The target is an actinomycete protein of the MarR family, a group of bacterial transcriptional regulators. Its site is mostly helical, with adjoining loops and the edge of a strand, and presents both nonpolar side chains and hydrogen-bonding groups.

Target sequence: MAAQEGPDRERVLDWVERVATFVSAEWGLAPISGRVLGWLMVCDPPAQTASDIAGAIGASRASLTTNMHLLTTIRLVRKFRKPGERNVYYRIEDDAWSKVIRQKLAVFAAFDEVAADGLRLGWADEARTARIRSARSSIAALTKVLDQAPD

Starting sequence of the 67-residue minibinder: SELRRQKKIAFGSQLLLWEGNPGARAVTRKYKAALDADDEEEDEEDLEDWDDEEVQALAREEMRRLQ

Co-folded model of the target and the binder:
């Protein structure tokens, strides 16, 4: 049975820690939140209780509470109950990483507004705006790719 | 409690980062340890009483103090 299941637990948790490190460094989430996301990407069954998650990532139930609230508030993780059960279950949203990518890239839309302001400064020489227009073109290309993605 | 207050600040700063306010990153880093800390007085019902706008306001105030 175990020989048919894939990588061992220690290797999975090492990978989960790499996810946590990346997420904390790049997105400012607490490392526990990153471990939750990494674990929920690979766990079986896909829906887990807070106790399941705590046991898996070596965290106390108390330390998870605020982090789980954040993850559900920003809709990377969903919280639900199964019919007839008292337990609350958590599962990573199908579009969680698409949401993270879109959120991370939304800053470029804000910068595009700044770039547009630069175009409006009244330049006499059109060549003076070429670098601004290049930046806007790159942002537009990115936006087009995101608009075509289903997730 | 002071831990509870620090958790609210950290939580709110993460919401501000998610909404695209990069100034909140310093606050998140300063209070990140509070999010990992055990708060035995904390339960799920207490967190559901947290107002998103209130916690974001606490984080914005801390952003000003760090400037």
């Amino acid at each position: 049975m175990a020989a048919q299941e894939g990588p061992d637990r220690e290797r999975v948790l090492d990978w989960v820690e790499r996810v946590a490190t990346f997420v904390s460094a790049e997105w400012g989430l607490a490392p526990i939140s990153g471990r939750v996301l990494g674990w929920l990407m690979v766990c079986d069954p896909p829906a887990q209780t807070a106790s399941d998650i705590a046991g898996a990532i070596g965290a106390s139930r108390a330390s998870l509470t605020t982090n789980m609230h954040l993850l559900t508030t920003i809709r990377l993780v969903r919280k639900f109950r199964k019919p007839g059960e008292r337990n609350v279950y958590y599962r990573i949203e199908d579009d969680a990483w698409s949401k993270v990518i879109r959120q991370k890239l939304a800053v470029f839309a804000a910068f595009d507004e700044v770039a547009a302001d630069g175009l409006r400064l009244g330049w006499a020489d059109e060549a003076r705006t070429a670098r601004i227009r290049s930046a806007r073109s790159s942002i537009a290309a990115l936006t087009k790719v995101l608009d075509q993605a289903p997730d | 409690s002071e831990l509870r207050r620090q958790k609210k600040i950290a939580f709110g700063s993460q919401l501000l980062l998610w909404e695209g306010n990069p100034g909140a990153r310093a606050v998140t880093r300063k209070y990140k340890a509070a999010l990992d800390a055990d708060d035995e007085e904390e339960d799920e019902e207490d967190l559901e009483d947290w107002d998103d706008e209130e916690v974001q306001a606490l984080a914005r105030e801390e952003m000003r103090r760090l400037q």

All structures and binding changes here are predicted by computer, and none is measured. Each round makes swaps in the template, the best design so far, and is judged against it.

At the start, the binder's first helix lays F11, Q14 and L15 against target L70, while W18 meets target I74, L76, V100 and Q103. The second helix runs past target G28, A30 and I32. A loop and the third helix face the target stretch from S60 to H69.

Round 1 makes Q14→L/W50→L, and computed binding goes down. In the template, Q14 rests against target L29 and L70, and W50 against target T66. Leucine removes a polar amide at the first position and a broad ring at the second. The variant has no reliable placement on the target, so the cost of each loss is unknown.

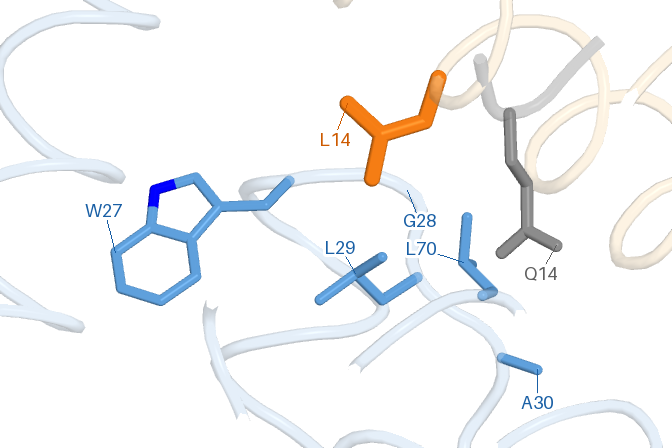
Q14→L near target L29, A30 and L70, with the old side chain gray, the new one orange and target residues blue, as in all close-ups. Here and below, any dashes link polar atoms that lie close in one sampled model; the text follows the consensus of the predictions, so the two can differ.

In round 2, F11→S/L35→F is computed to be unfavorable. F11 covers target H69 and L70, while L35, in the second helix, touches target A30 and T66. Serine is too small to replace an aromatic ring, which is one plausible cause, but the variant's position is uncertain and the swaps cannot be separated.

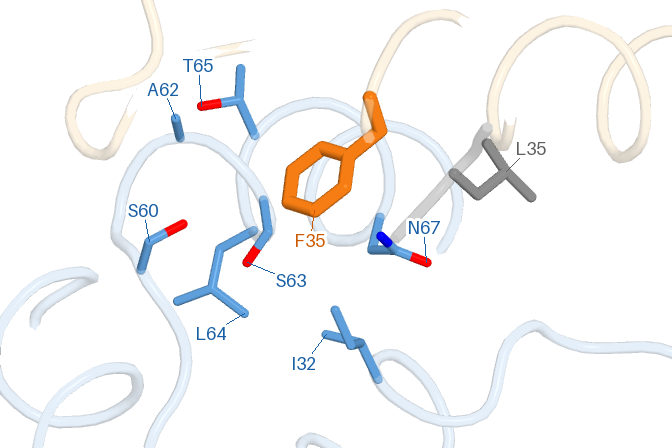
L35→F laid onto the template's pose, with target I32, T65 and N67.

With Q14→R/A37→K in round 3, computed binding falls. Arginine puts a long, charged side chain where glutamine meets the nonpolar target residues L29 and L70. Lysine adds another charge at a loop position that only grazes target S63. No dependable complex emerges to show which matters.

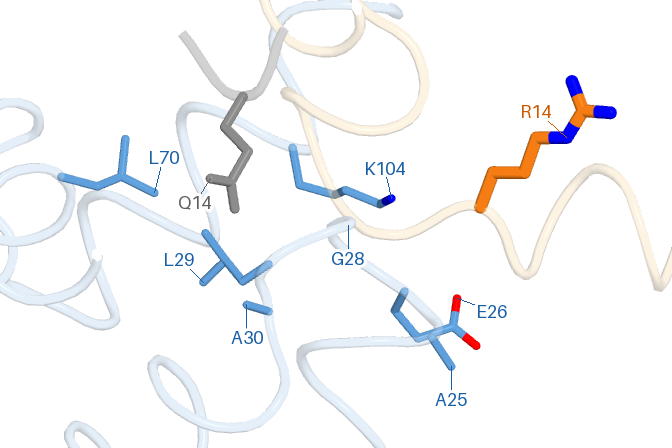
Q14→R laid onto the template's pose, with target L29, A30 and L70.

Round 4 combines D38→E/E44→Q/D52→G and is computed to be unfavorable. The template's D38 hydrogen-bonds to target S60 and lies against A62, E44 hydrogen-bonds to target Y90, and D52 skims target T73. Lengthening the first, neutralizing the second or loosening the fourth helix with glycine could each contribute. The variant's docking is too uncertain to say.

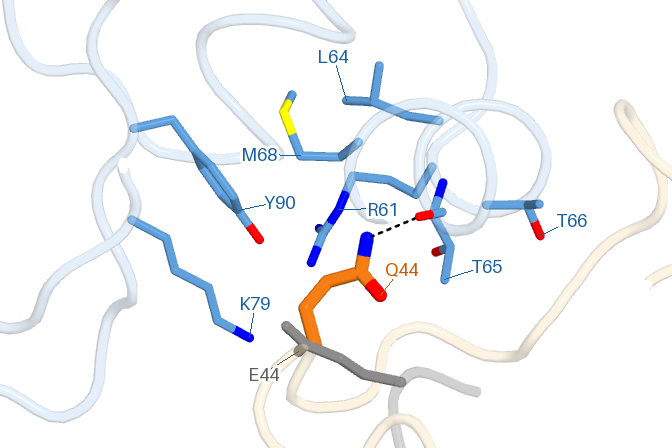
E44→Q with target R61, K79 and Y90.

Round 5, L47→T/D52→K, leaves computed binding about unchanged. In the third helix, threonine keeps leucine's contacts with target T65 and H69, and its backbone gains a hydrogen bond to H69. K52 stays at the fringe of target T73. A smaller side chain at 47 and a reversed charge at 52 both appear tolerated, and the template is retained.

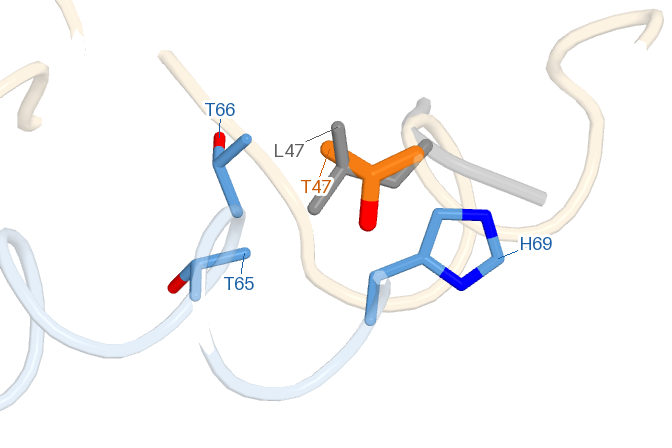
L47→T with target T65, T66 and H69.

For Q14→H/E44→H in round 6, computed binding goes down. Rigid rings replace the side chains that reach target L29 and L70 from position 14 and target Y90 from position 44, and the binder is not placed with confidence. Leucine, arginine and histidine at 14 have now all accompanied losses. This suggests that glutamine suits the spot, although each came with another swap.

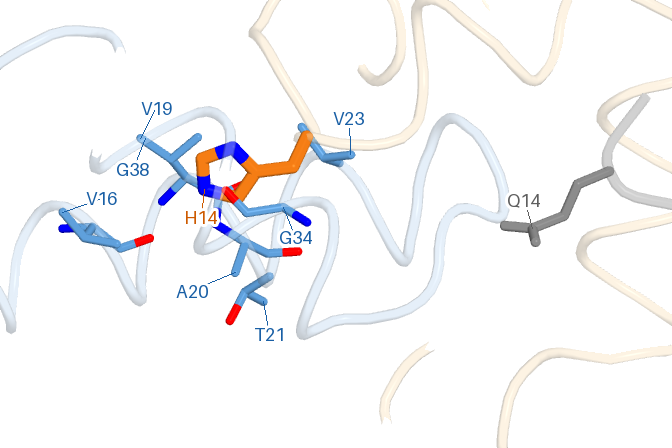
Q14→H laid onto the template's pose, with target V19, A20 and V23.

Round 7 makes L35→F/L47→V, and computed binding goes up sharply. F35 keeps leucine's contacts with target A30 and T66 and extends its packing to N67 and L70, while its backbone hydrogen bond moves from N67 to T66. V47 adds target T66 to T65 and H69 and forms a backbone hydrogen bond to H69. Nearby, binder D36 gains a hydrogen bond to target N67, and binder E48 settles against target H69.

The larger ring and the compact valine may together seat the binder more closely on this target helix, though neither swap is isolated. Since F35 is accommodated here, the loss in round 2 more likely stems from F11→S. Both new residues enter the template.

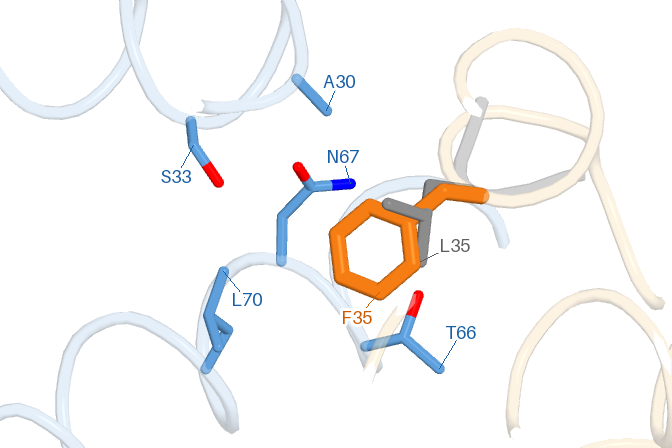
L35→F with target A30, T66, N67 and L70.

In round 8, E40→P/D49→G is computed to be roughly neutral. Loop position 40 only brushes target A62 as either glutamate or proline, and position 49 has no lasting contact in either form. These acidic side chains seem to contribute little, and the template stays.

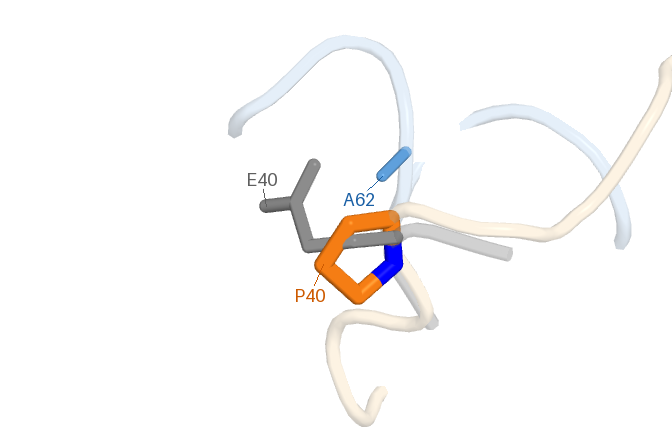
E40→P beside target A62.

Computed binding also holds about level in round 9, with E19→R/E42→L. Arginine at the end of the first helix just reaches target T73, and L42 remains as marginal to target T66 as the glutamate it replaces. Binder V47 loses its contact with T66 and binder E48 its packing on target H69, without evident net cost. Neither swap is kept.

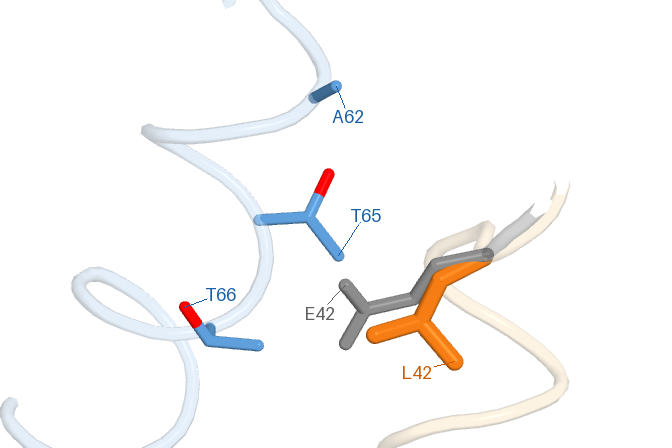
E42→L with target A62, T65 and T66.

Round 10, F11→W/L15→R/D36→T, is computed to be strongly unfavorable. In the template, F11 and L15 both lie against target L70, and D36 hydrogen-bonds to target N67 and the backbone of I32. The swaps add bulk and charge at a nonpolar patch and remove a well-connected carboxylate. Any could be responsible, as the variant has no trustworthy binding geometry.

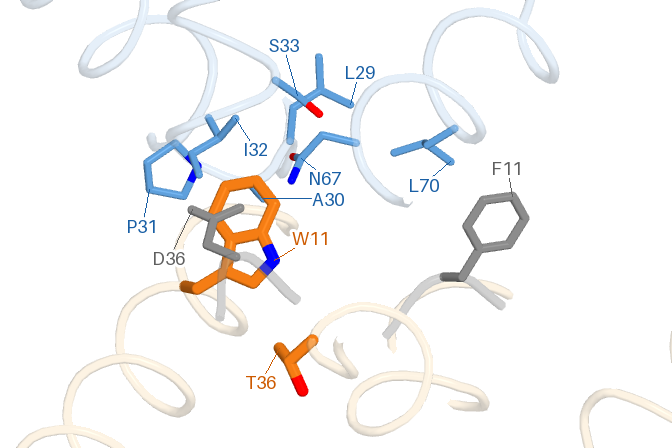
F11→W and D36→T laid onto the template's pose, with target I32, N67 and L70.

With K7→H/K32→R in round 11, computed binding drops steeply. K32, in the second helix, hydrogen-bonds to both the side chain and backbone of target S24, whereas arginine only grazes S24, G28, A30 and P31. H7 gives up a faint contact with target T66. Hydrogen bonds also vanish from binder Q14 to target A30, F35 to target T66 and D36 to target I32. The bulky guanidinium may disturb the seating of the binder, though a role for H7 is not excluded.

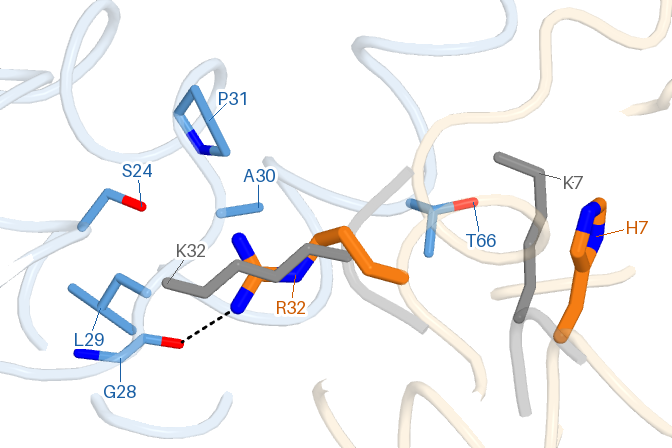
K32→R and K7→H with target S24, A30, P31 and T66.

Round 12 makes E19→R/K32→T, which is computed to be favorable. Threonine gives up the hydrogen bonds to target S24 and instead nestles against A30 and P31, and binder R25 gains a hydrogen bond to the backbone of target E26. R19 again only skims target T73. Because it was part of the neutral round 9, T32 is the likelier contributor. The S24 bonds thus seem dispensable, with a short side chain fitting this loop better than lysine or arginine. Both swaps are carried forward.

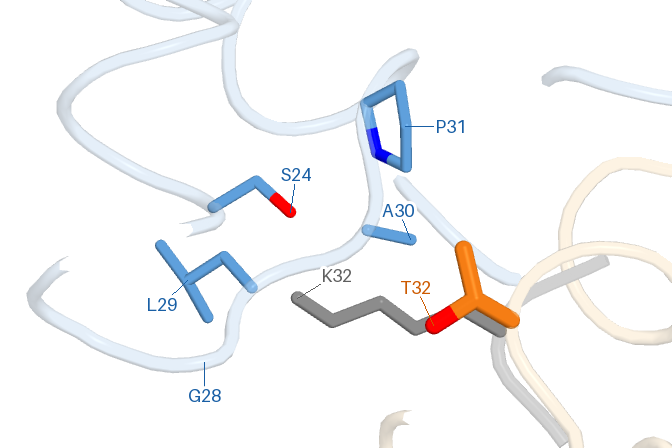
K32→T with target S24, A30 and P31.

In round 13, D38→Y/W50→Y sends computed binding far down. Y38 leans on target A62 but lacks aspartate's hydrogen bond to S60, and Y50 does not maintain tryptophan's contact with target T66. The second helix also loses contacts with target G28, P31 and the backbone of I32, while binder K7 gains a hydrogen bond to T66. Tyrosine may be too large at 38, too small at 50, or both.

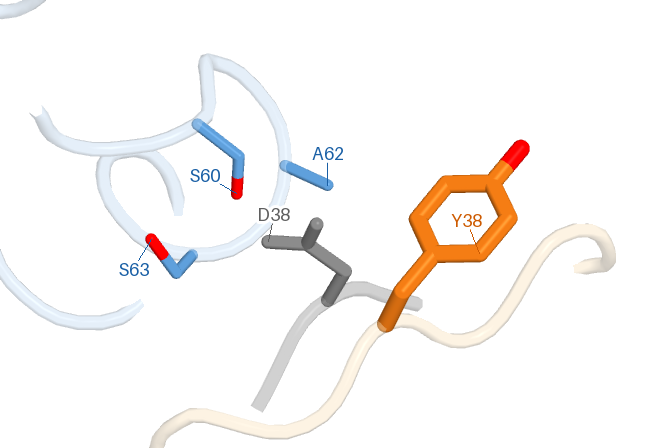
D38→Y with target S60, A62 and S63.

Round 14 introduces E40→P/E42→P/V55→L, and computed binding goes up. None of the new residues touches the target steadily, and P42 even gives up the contact with target T65 and the hydrogen bond to the T66 backbone that E42 makes in this template. The contacts do not explain the gain. Prolines may stiffen the loop before the third helix, or leucine may steady the fourth helix. All three swaps join the template.

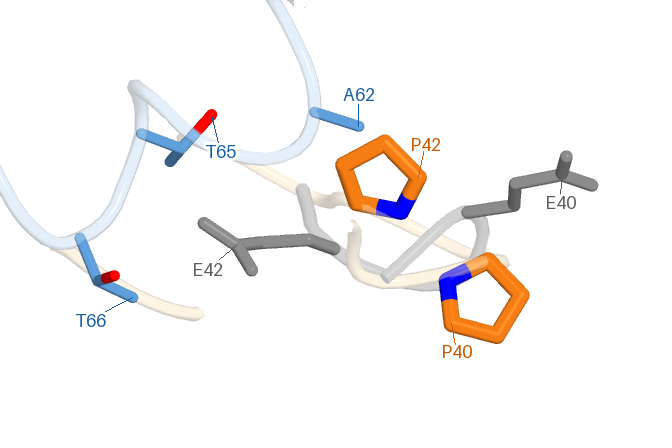
E42→P and E40→P with target A62, T65 and T66.

F35→L/P42→L, in round 15, is computed to be highly unfavorable. Leucine at 35 keeps only target T66, letting go of A30, N67 and L70, and L42 merely brushes target T65 and T66. Binder Q14, T32 and V47 each lose a contact as well, and a new salt bridge from binder E44 to target R61 does not compensate. Leucine at 42 was tolerated in round 9, which points toward the missing ring, although losing the proline may also count.

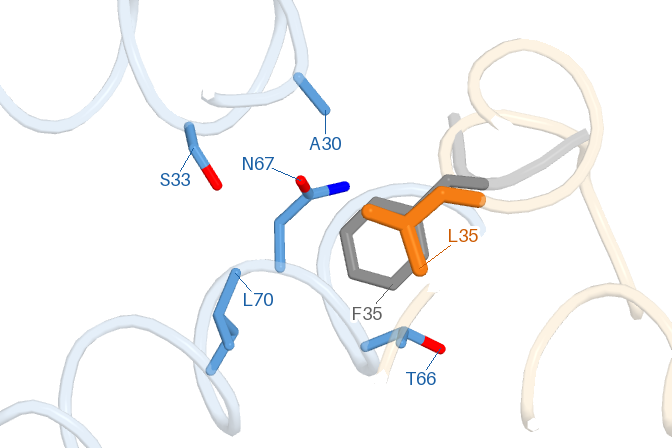
F35→L with target A30, T66, N67 and L70.

Round 16 pairs W18→R/F35→L, and computed binding falls a long way. W18 spreads over target I74, L76, V100 and Q103, a largely nonpolar surface that should suit an indole better than a charged arginine. The variant cannot be positioned reliably. Since it also lacks the ring at 35, the share due to W18→R is unknown.

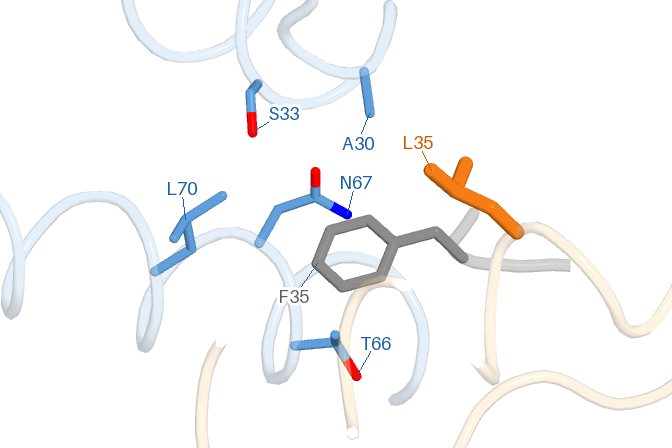
F35→L with target A30, S33, T66, N67 and L70.

In round 17, G20→L/D38→T is computed to be strongly unfavorable. L20, in the turn after the first helix, makes a new contact with target A106. T38 keeps the hydrogen bond to target S60 but loses contact with A62. These small changes hardly account for so large a drop. The turn may need glycine's backbone freedom, or position 38 may need aspartate's shape and charge.

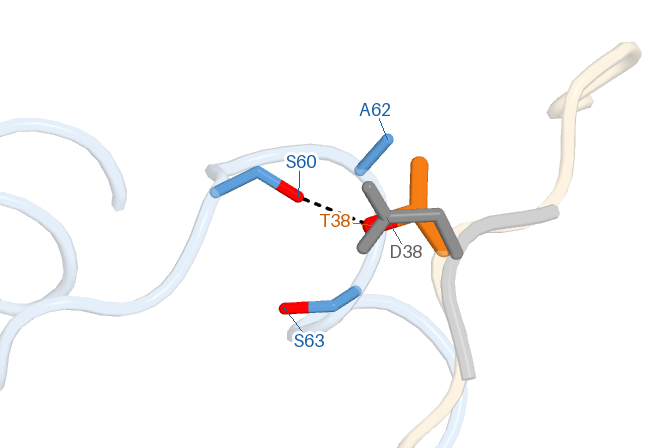
D38→T with target S60, A62 and S63.

With L17→W/E44→Y in round 18, computed binding goes down. Where L17 only grazes target W27 and G28, tryptophan presses against both and against Q103, to which its backbone also hydrogen-bonds. However, binder W18 loses its own backbone bond to Q103, T28 leaves target G28, and D38 shifts its packing from target A62 to S60. Position 44 has no stable contact before or after. The added ring may displace existing contacts as much as it adds new ones.

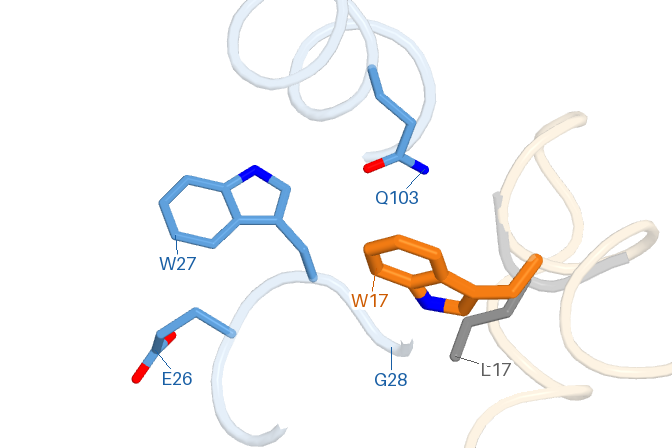
L17→W with target W27, G28 and Q103.

The best design overall is the template from round 14, which carries E19→R/K32→T/L35→F/E40→P/E42→P/L47→V/V55→L relative to the start. Its computed binding is far above that of the starting design, and its interface is predicted with confidence.

Final sequence: SELRRQKKIAFGSQLLLWRGNPGARAVTRKYTAAFDADDPEPDEEDVEDWDDEELQALAREEMRRLQ

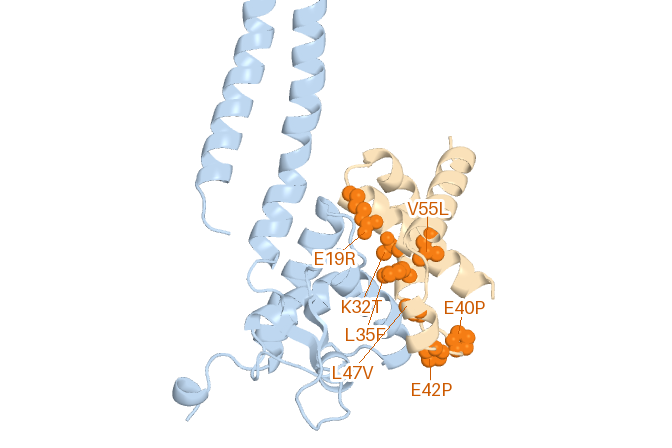
The final complex, with the target pale blue, the binder pale orange and side chains that differ from the start as orange spheres.

The predictions favor a binder that covers target L70 with F11, L15 and an aromatic ring at 35, and sets W18 against target I74, L76 and V100. They favor compact side chains at 32, against target A30 and P31, and at 47, against target T65, T66 and H69, with W50 also on T66. The polar contacts of the preferred design run from Q14 to the backbone of target A30, D36 to target N67 and the I32 backbone, D38 to target S60, and E48 to target K79. Prolines at 40 and 42 and leucine at 55 are favored as a group, without steady target contact.

Since every round changes several residues, the cautions are inferences. The predictions disfavor designs that put positive charge on the nonpolar patches, add bulk at 17 or 32, return to leucine at 35, or replace F11, Q14, G20, D38 or W50. An added contact is not enough for a computed gain, and is best sought where the existing ones can stay in place.